The target is the F420-non-reducing hydrogenase iron-sulfur subunit D domain-containing protein from Thermodesulfobacteriota.

Target sequence: MKIVELLLGLSGMDRNRMQLRWVSAAEGQIFADFVTELSKVIQDLGPFDPEENKLRLAAVEGALNSPRLRWLIGMDRQITERENVYHAKLDENTYQELLRTAAEEEYQKALILEVLRDGPQSVRDISGKTGLPVYTVSQRLSDVEKTGQAEFCGYEGTTPKFIRLAA

Starting minibinder sequence: QTRLVAFLIGDEILLVFDLGPDRREADLFTRYARNAGFDVDPDPRFIPYRNRDGEERELFIVRIRRR

The two are predicted to dock like this:
């Protein structure tokens, strides 16, 4: 679940909007009480733009569905406050940085691919819609071109445009 | 037991469950939310993965909203 928390943080979600719980299908009333209490907490939270959140959530889902993050989720160590599995600090820090970098890159790629669902767009169009710096958009576009998820599709004037590819 | 991450998004709660491949638990949690007075989005996501022990698992992702 750390990768899910990382992705939601990258989407601009405040950590006070996140709750981690253990639940059981055998204890349905405990789950019901939990989500009921959460619905009350929503009223105390600040504004949350529905359209911008739709884009970000679609990007979180797209990133979670990436082969890279699906693999990392399966390999993730369950590090709870009680599982005190003492890894070498160097190995733990390296692993956490790997997770952070992977989550960030896959989220940025997914965000760009979501914006490209609307048709051909320039780097500046994508930057404006995603909030990512232009150079970050250019780097991630190169990444998704290498994997066949997007490509250059021509110019509007002197401005290059990119499209999302199927599959 | 099952891990759940819940996220408060506008007027919705996004639920992410870490489940086994048997969709029975997803159906149970959906029913519990409905019985508690929530509308459950009819288009959930299931993201399959294989854990370290080689077991097949799924992330079950669903939005709910208080009726």
């Amino acid at each position: 679940m750390k990768i899910v928390e990382l992705l939601l943080g990258l989407s601009g979600m405040d950590r006070n909007r996140m709750q981690l719980r253990w639940v059981s299908a055998a204890e349905g009333q405990i789950f019901a009480d939990f989500v009921t209490e959460l619905s009350k907490v929503i009223q105390d939270l600040g504004p949350f733009d529905p359209e911008e959140n739709k884009l970000r959530l679609a990007a979180v889902e797209g990133a979670l569905n990436s082969p890279r993050l699906r693999w990392l989720i399966g390999m993730d160590r369950q590090i709870t406050e009680r599982e005190n599995v003492y890894h070498a600090k160097l190995d733990e820090n390296t692993y956490q940085e790997l997770l952070r970098t992977a989550a960030e890159e896959e989220y940025q790629k997914a965000l760009i691919l979501e914006v490209l669902r609307d048709g051909p767009q320039s780097v500046r169009d994508i930057s404006g819609k995603t909030g990512l710096p232009v150079y970050t958009v250019s780097q991630r576009l190169s990444d998704v071109e290498k994997t066949g998820q997007a490509e250059f599709c021509g110019y509007e004037g002197t401005t290059p445009k990119f499209i999302r590819l199927a599959a | 037991q099952t891990r759940l991450v819940a996220f408060l998004i506008g007027d919705e709660i996004l639920l992410v469950f870490d489940l086994g491949p048997d969709r029975r638990e997803a159906d149970l949690f959906t029913r519990y939310a409905r019985n508690a007075g929530f509308d459950v989005d009819p288009d959930p996501r299931f993201i399959p993965y294989r854990n370290r022990d080689g077991e097949e698992r799924e992330l079950f992702i669903v939005r709910i909203r208080r009726r």

All structures and effects on binding described here are computed predictions, not measurements.

## Design 1: L4Y and Y32F

Leu4, on the binder's first strand, lies against target Val23, Phe31 and Phe34. Tyr32, on its helix, touches target Ala25, Gly28 and Phe31 and hydrogen-bonds to the Ala25 backbone. With both replaced, the design ranks far below the starting baseline. Phe32 cannot make that bond, and although Tyr4 adds target Arg21, nearby binder residues lose contacts. Crowding and the missing hydroxyl may both contribute.

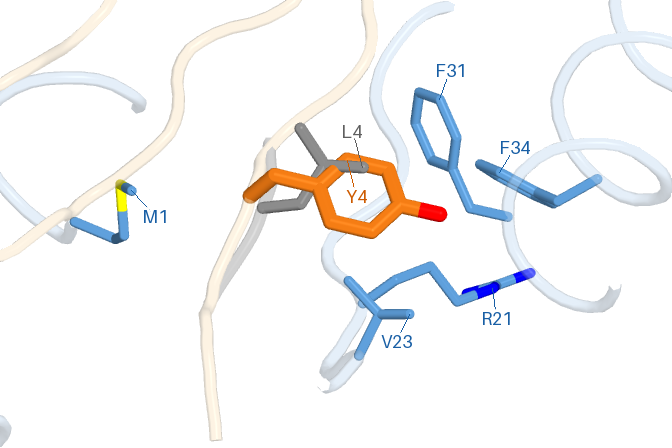
L4Y with target Arg21, Val23, Phe31 and Phe34; the old side chain is gray, the new one orange and target residues blue. These views use one predicted model apiece and draw its polar contacts as dashes; a bond that most other predictions lack is treated as absent in the text.

## Design 2: A6G and R50Q

In the first strand, Ala6 touches target Phe34, while Arg50 in the fourth only grazes target Gly74. The modelled interaction gets weaker. Gln50 is equally peripheral, but Gly6 loses Phe34 while keeping the backbone bond to target Gln19. Even a methyl group may provide useful packing here.

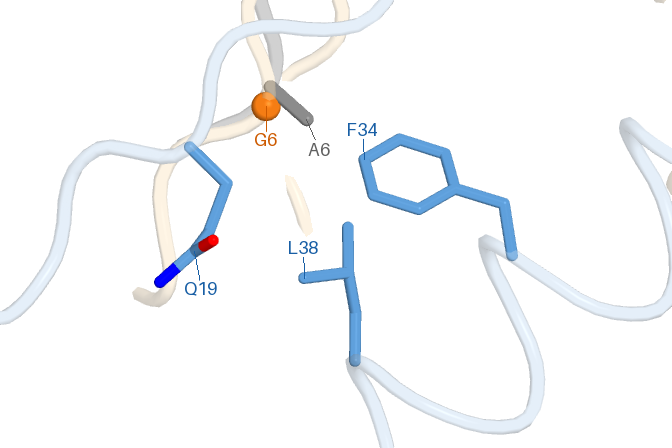
A6G beside target Gln19, Phe34 and Leu38.

## Design 3: F17H and R50L

Phe17 reaches from the second strand to target Val23 and Phe31; binder Arg50 has little contact. This design ranks much lower, and its placement on the target is uncertain. Polar histidine may suit the hydrophobic patch poorly, though there are no reliable contacts to check.

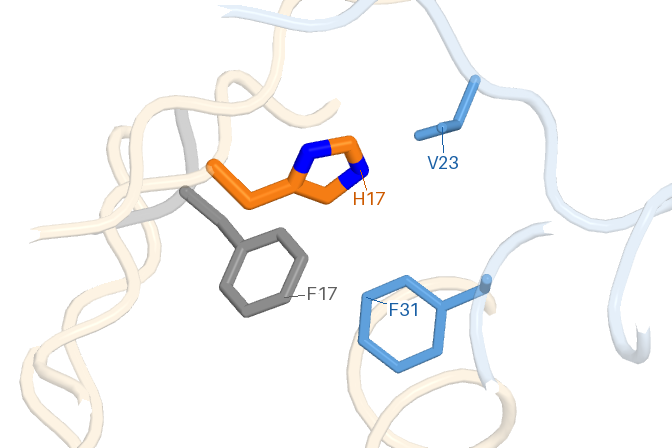
F17H with target Val23 and Phe31.

## Design 4: G10V and Y32L

Gly10, in a binder loop, brushes target Arg17, Ile42 and Phe48, and binder Tyr32 bonds to target Ala25. The pair ranks lower. Val10 gains packing against target Pro47 and Phe48, while Leu32 keeps tyrosine's neighbors without its hydrogen bond. That loss, or strain from replacing a loop glycine, could outweigh the gain.

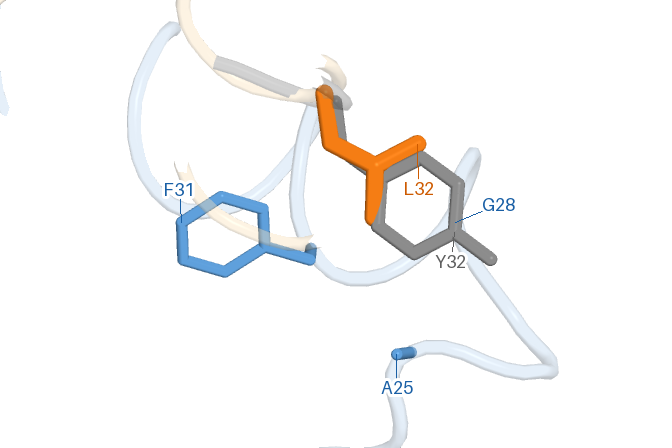
Y32L beside target Ala25, Gly28 and Phe31.

## Design 5: L15K and Y32D

Binder Leu15, on the second strand, and Tyr32 both rest on target Phe31. The changes make the modelled interaction much weaker, and no dependable bound arrangement emerges. Burying charges around an aromatic ring is the likely cost.

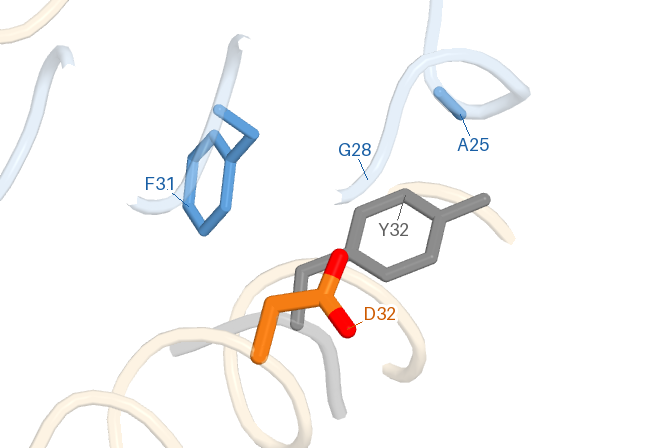
Y32D with target Ala25, Gly28 and Phe31.

## Design 6: L8V and I47F

The first strand's Leu8 sits among target Arg17, Leu38, Val41, Ile42 and Leu45. Ile47, on the fourth strand, meets target Leu64, Asn65 and Arg70. The result ranks below the baseline. Val8 no longer packs against Arg17 or Val41, and Phe47 trades Asn65 and Arg70 for target Glu61. Valine may be too short, but either change could be responsible.

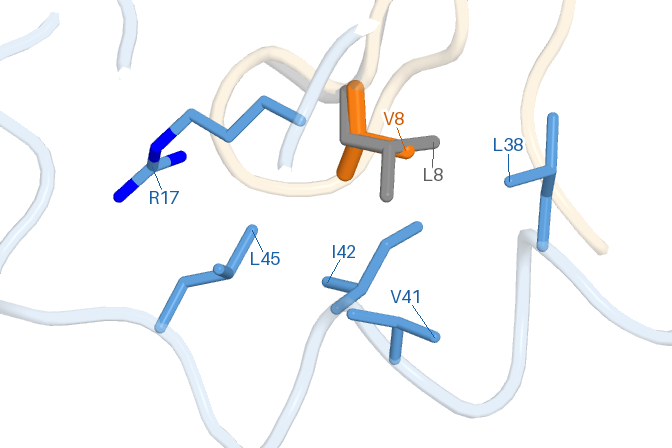
L8V among target Arg17, Leu38, Val41, Ile42 and Leu45.

## Design 7: V5I and L8M

Val5, on the first strand, touches only target Met1, and binder Leu8 occupies the pocket around target Leu38 and Ile42. The modelled interaction gets stronger, so both changes enter the baseline. Ile5 now also reaches target Val4, Met18 and Leu20, while Met8 keeps leucine's contacts. Fuller hydrophobic packing is a plausible reason, although neither change is tested alone.

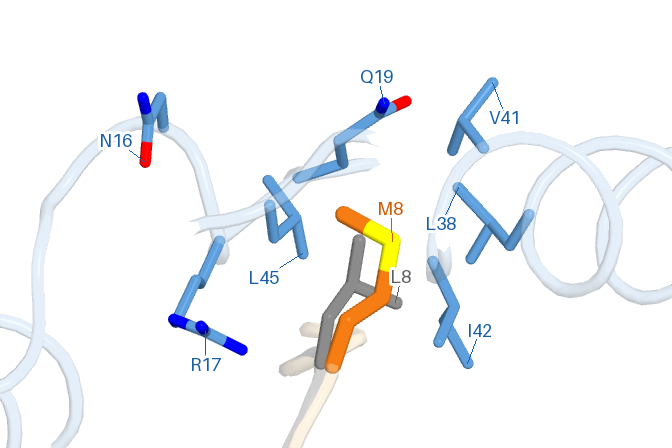
L8M among target Arg17, Leu38, Val41, Ile42 and Leu45.

## Design 8: L4M and A36L

Binder Leu4 contacts target Val23, Phe31 and Phe34, and Ala36 on the binder's helix faces target Ala32. This combination ranks far lower. Both new side chains keep the same partners, so the contacts explain little. Binder Phe38 does lose target Thr36, perhaps because the added bulk shifts the fit.

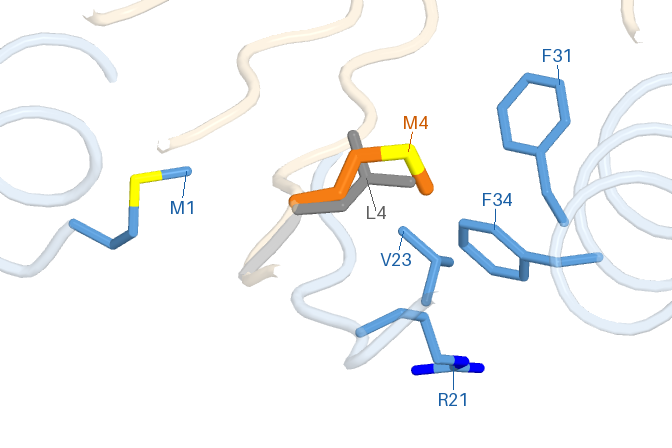
L4M beside target Val23, Phe31 and Phe34.

## Design 9: T2W and F7K

Along the first strand, Thr2 pairs with target Val23, and Phe7 lies against target Leu8, Met13, Arg17 and Met18. Replacing them weakens the modelled interaction. Trp2 adds target Ser24 and Ala25. Lys7 hydrogen-bonds to target Ser11 and the target's Leu8 backbone but gives up Met13, Arg17 and Met18. The polar bonds probably fail to repay the lost aromatic packing.

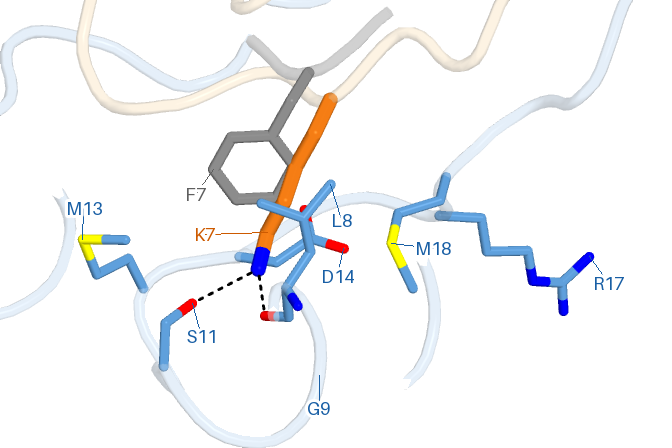
F7K with target Leu8, Ser11, Met13, Arg17 and Met18.

## Design 10: I5K and R45K

Binder Ile5 nestles against target Met1, Val4, Met18 and Leu20, while Arg45 on the fourth strand forms a salt bridge with target Glu61. The design falls far below the baseline. Lys45 preserves its bridge; Lys5 gains one with target Glu5 but loses Val4 and Met18. Binder Arg52 also loses a bridge to target Glu81. An ion pair seems a poor substitute for hydrophobic packing at position 5.

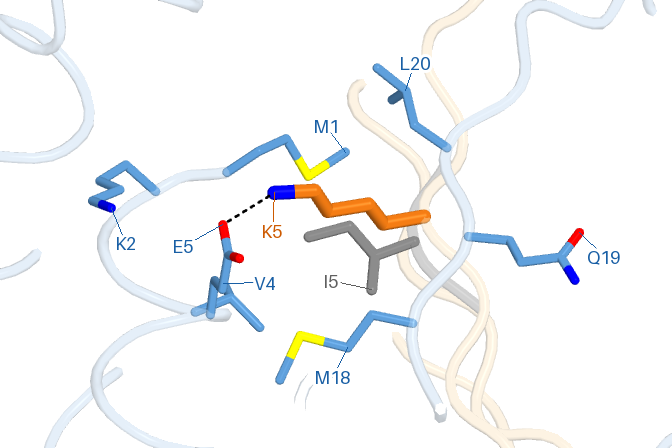
I5K with target Met1, Val4, Glu5, Met18 and Leu20.

## Design 11: L4Q and F29L

Binder Leu4 and the helix residue Phe29 share target Val23 and Phe31, with Phe29 also covering target Ser24 and Ala25. The modelled interaction becomes far weaker, and the binder cannot be placed with confidence. Adding a polar amide while removing a ring may disrupt this nonpolar cluster.

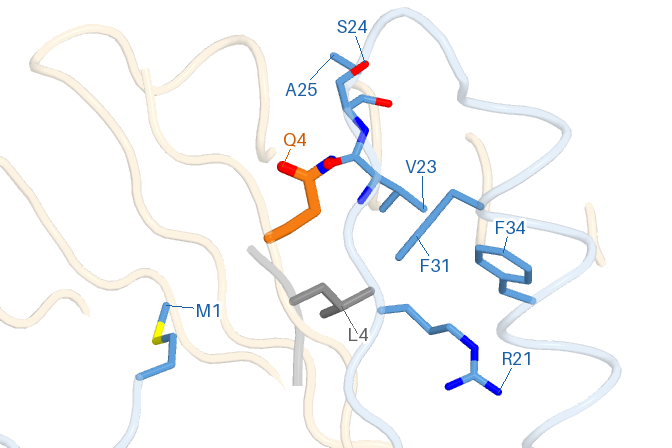
L4Q with target Val23, Phe31 and Phe34.

## Design 12: R3Q and I61L

Arg3, on the first strand, lies along target Met1, Leu20 and Trp22; Ile61, on the fifth, scarcely reaches target Leu64. This design ranks higher and becomes the baseline. Gln3 keeps Met1 and Trp22 but loses Leu20, and Leu61 remains marginal. The contacts do not explain the gain.

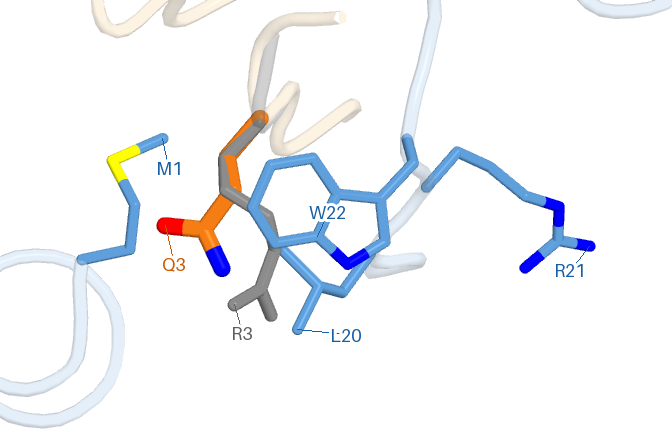
R3Q beside target Met1, Leu20 and Trp22.

## Design 13: I9L and N51D

Ile9 ends the first strand against target Phe48 and Leu57, and Asn51 on the fourth skims target Gly74. The modelled interaction strengthens, and both changes are carried forward. Leu9 keeps the same partners, whereas Asp51 forms a salt bridge with target Arg77, which binder Tyr49 and Arg57 now also touch. Charge pairing may help, though leucine's shape could contribute too.

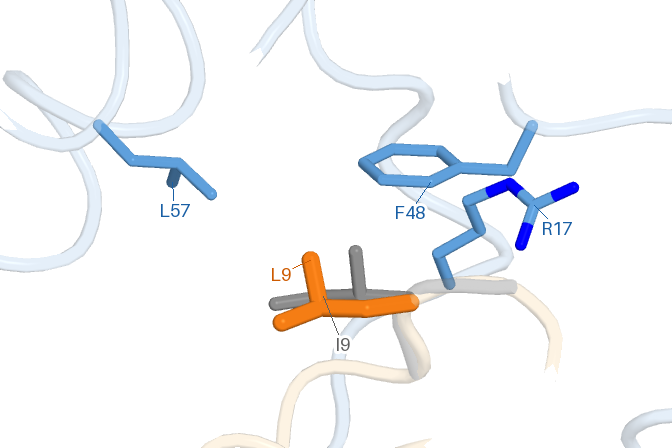
I9L with target Arg17, Phe48 and Leu57.

## Design 14: D11F and A33R

Asp11, in a binder loop, makes glancing contact with target Ile42, as does the helix residue Ala33 with target Phe31. Together the changes rank much lower. Phe11 finds no stable partner, Arg33 lies against Phe31, and binder Ile5 exchanges target Met18 for Glu5. A bulky charge beside the ring and an unused hydrophobic group could both be costly.

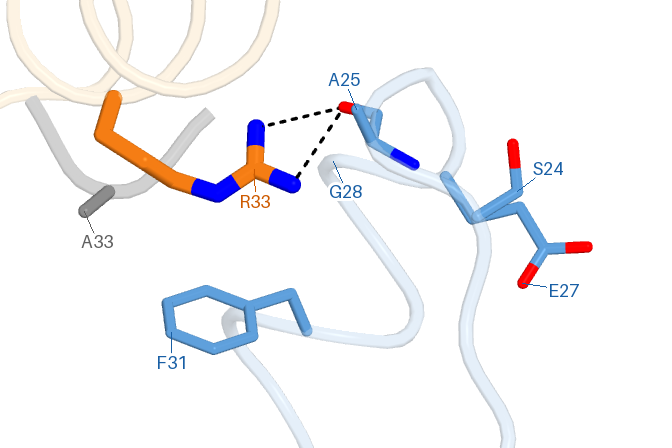
A33R near target Glu27, Gly28 and Phe31.

## Design 15: Y32E and R57Q

Binder Tyr32 bonds to the backbone of target Ala25, while Arg57 on the fifth strand sits against the like-charged target Arg77. A weaker modelled interaction results. Gln57 keeps its contact without the charge, but Glu32 loses Ala25 altogether. The loss at position 32 probably exceeds any relief from repulsion.

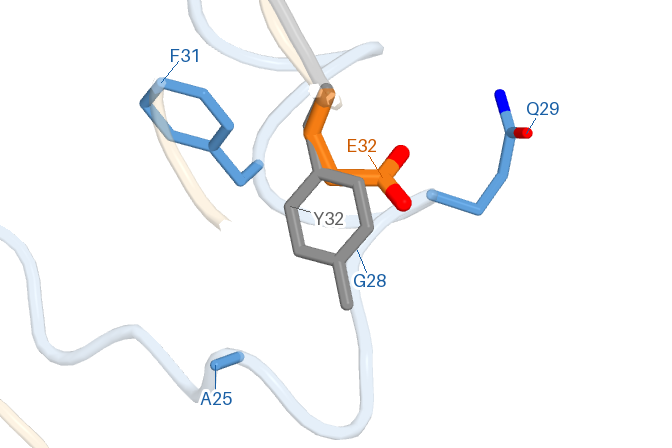
Y32E beside target Ala25, Gly28 and Phe31.

## Design 16: M8S and L9S

Binder Met8 fills the pocket around target Leu38 and Ile42, and its neighbor Leu9 meets target Phe48 and Leu57. The serine pair ranks lower. Ser8 retains only backbone pairing with target Arg17, and Ser9 hardly reaches the target. Small polar groups likely leave these hydrophobic surfaces uncovered.

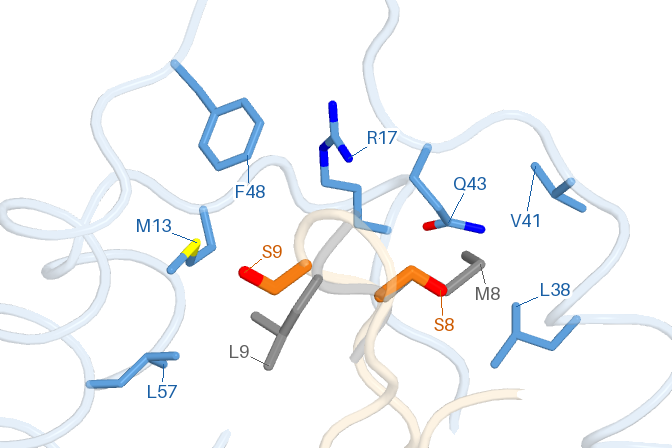
M8S and L9S with target Arg17, Leu38, Val41, Phe48 and Leu57.

## Design 17: Q1I and M8Y

Gln1, at the binder's tip, touches target Trp22. Binder Met8 both fills its pocket and hydrogen-bonds through its backbone to target Arg17. Here the modelled interaction gets much weaker. Ile1 and Tyr8 keep the old packing partners, and strand pairing survives, but an additional bond to Arg17 is lost. The rigid ring may fit awkwardly, though the contacts hardly account for so large a drop.

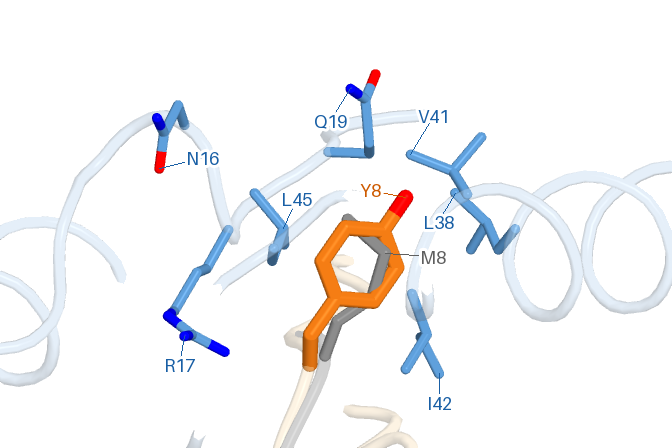
M8Y among target Arg17, Leu38, Val41, Ile42 and Leu45.

## What the target wants from a binder

Design 13 is the best overall. It carries R3Q, V5I, L8M, I9L, N51D and I61L, ranks far above the start, and has a confidently predicted interface.

Final sequence: QTQLIAFMLGDEILLVFDLGPDRREADLFTRYARNAGFDVDPDPRFIPYRDRDGEERELFLVRIRRR

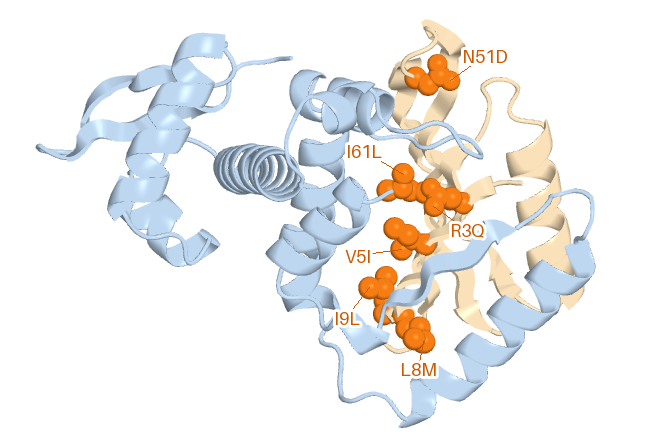
The final complex, with the target pale blue, the binder pale orange and side chains that differ from the start as orange spheres.

The predictions favor a first strand whose backbone pairs with target Val23, Arg21, Gln19 and Arg17, and whose hydrophobic side chains fit closely: Leu4, Ile5, Ala6, Phe7, Met8 and Leu9. Around target Phe31, they favor binder Leu15, Phe17 and Phe29, together with Tyr32, whose hydroxyl can reach the backbone of target Ala25. Toward the edges, the best design has a neutral Gln3 and pairs binder Asp51 with target Arg77, and binder Arg45 with target Glu61.

Lower-ranking designs put polar or charged groups into the hydrophobic patches, shrink binder positions 6 or 8, place tyrosine at 8, enlarge Ala33 or Ala36, or replace Leu4 or Tyr32. Since changes always come in pairs, each of these preferences remains an inference. Overall, the predictions favor preserving snug nonpolar packing and adding salt bridges only where they do not displace it.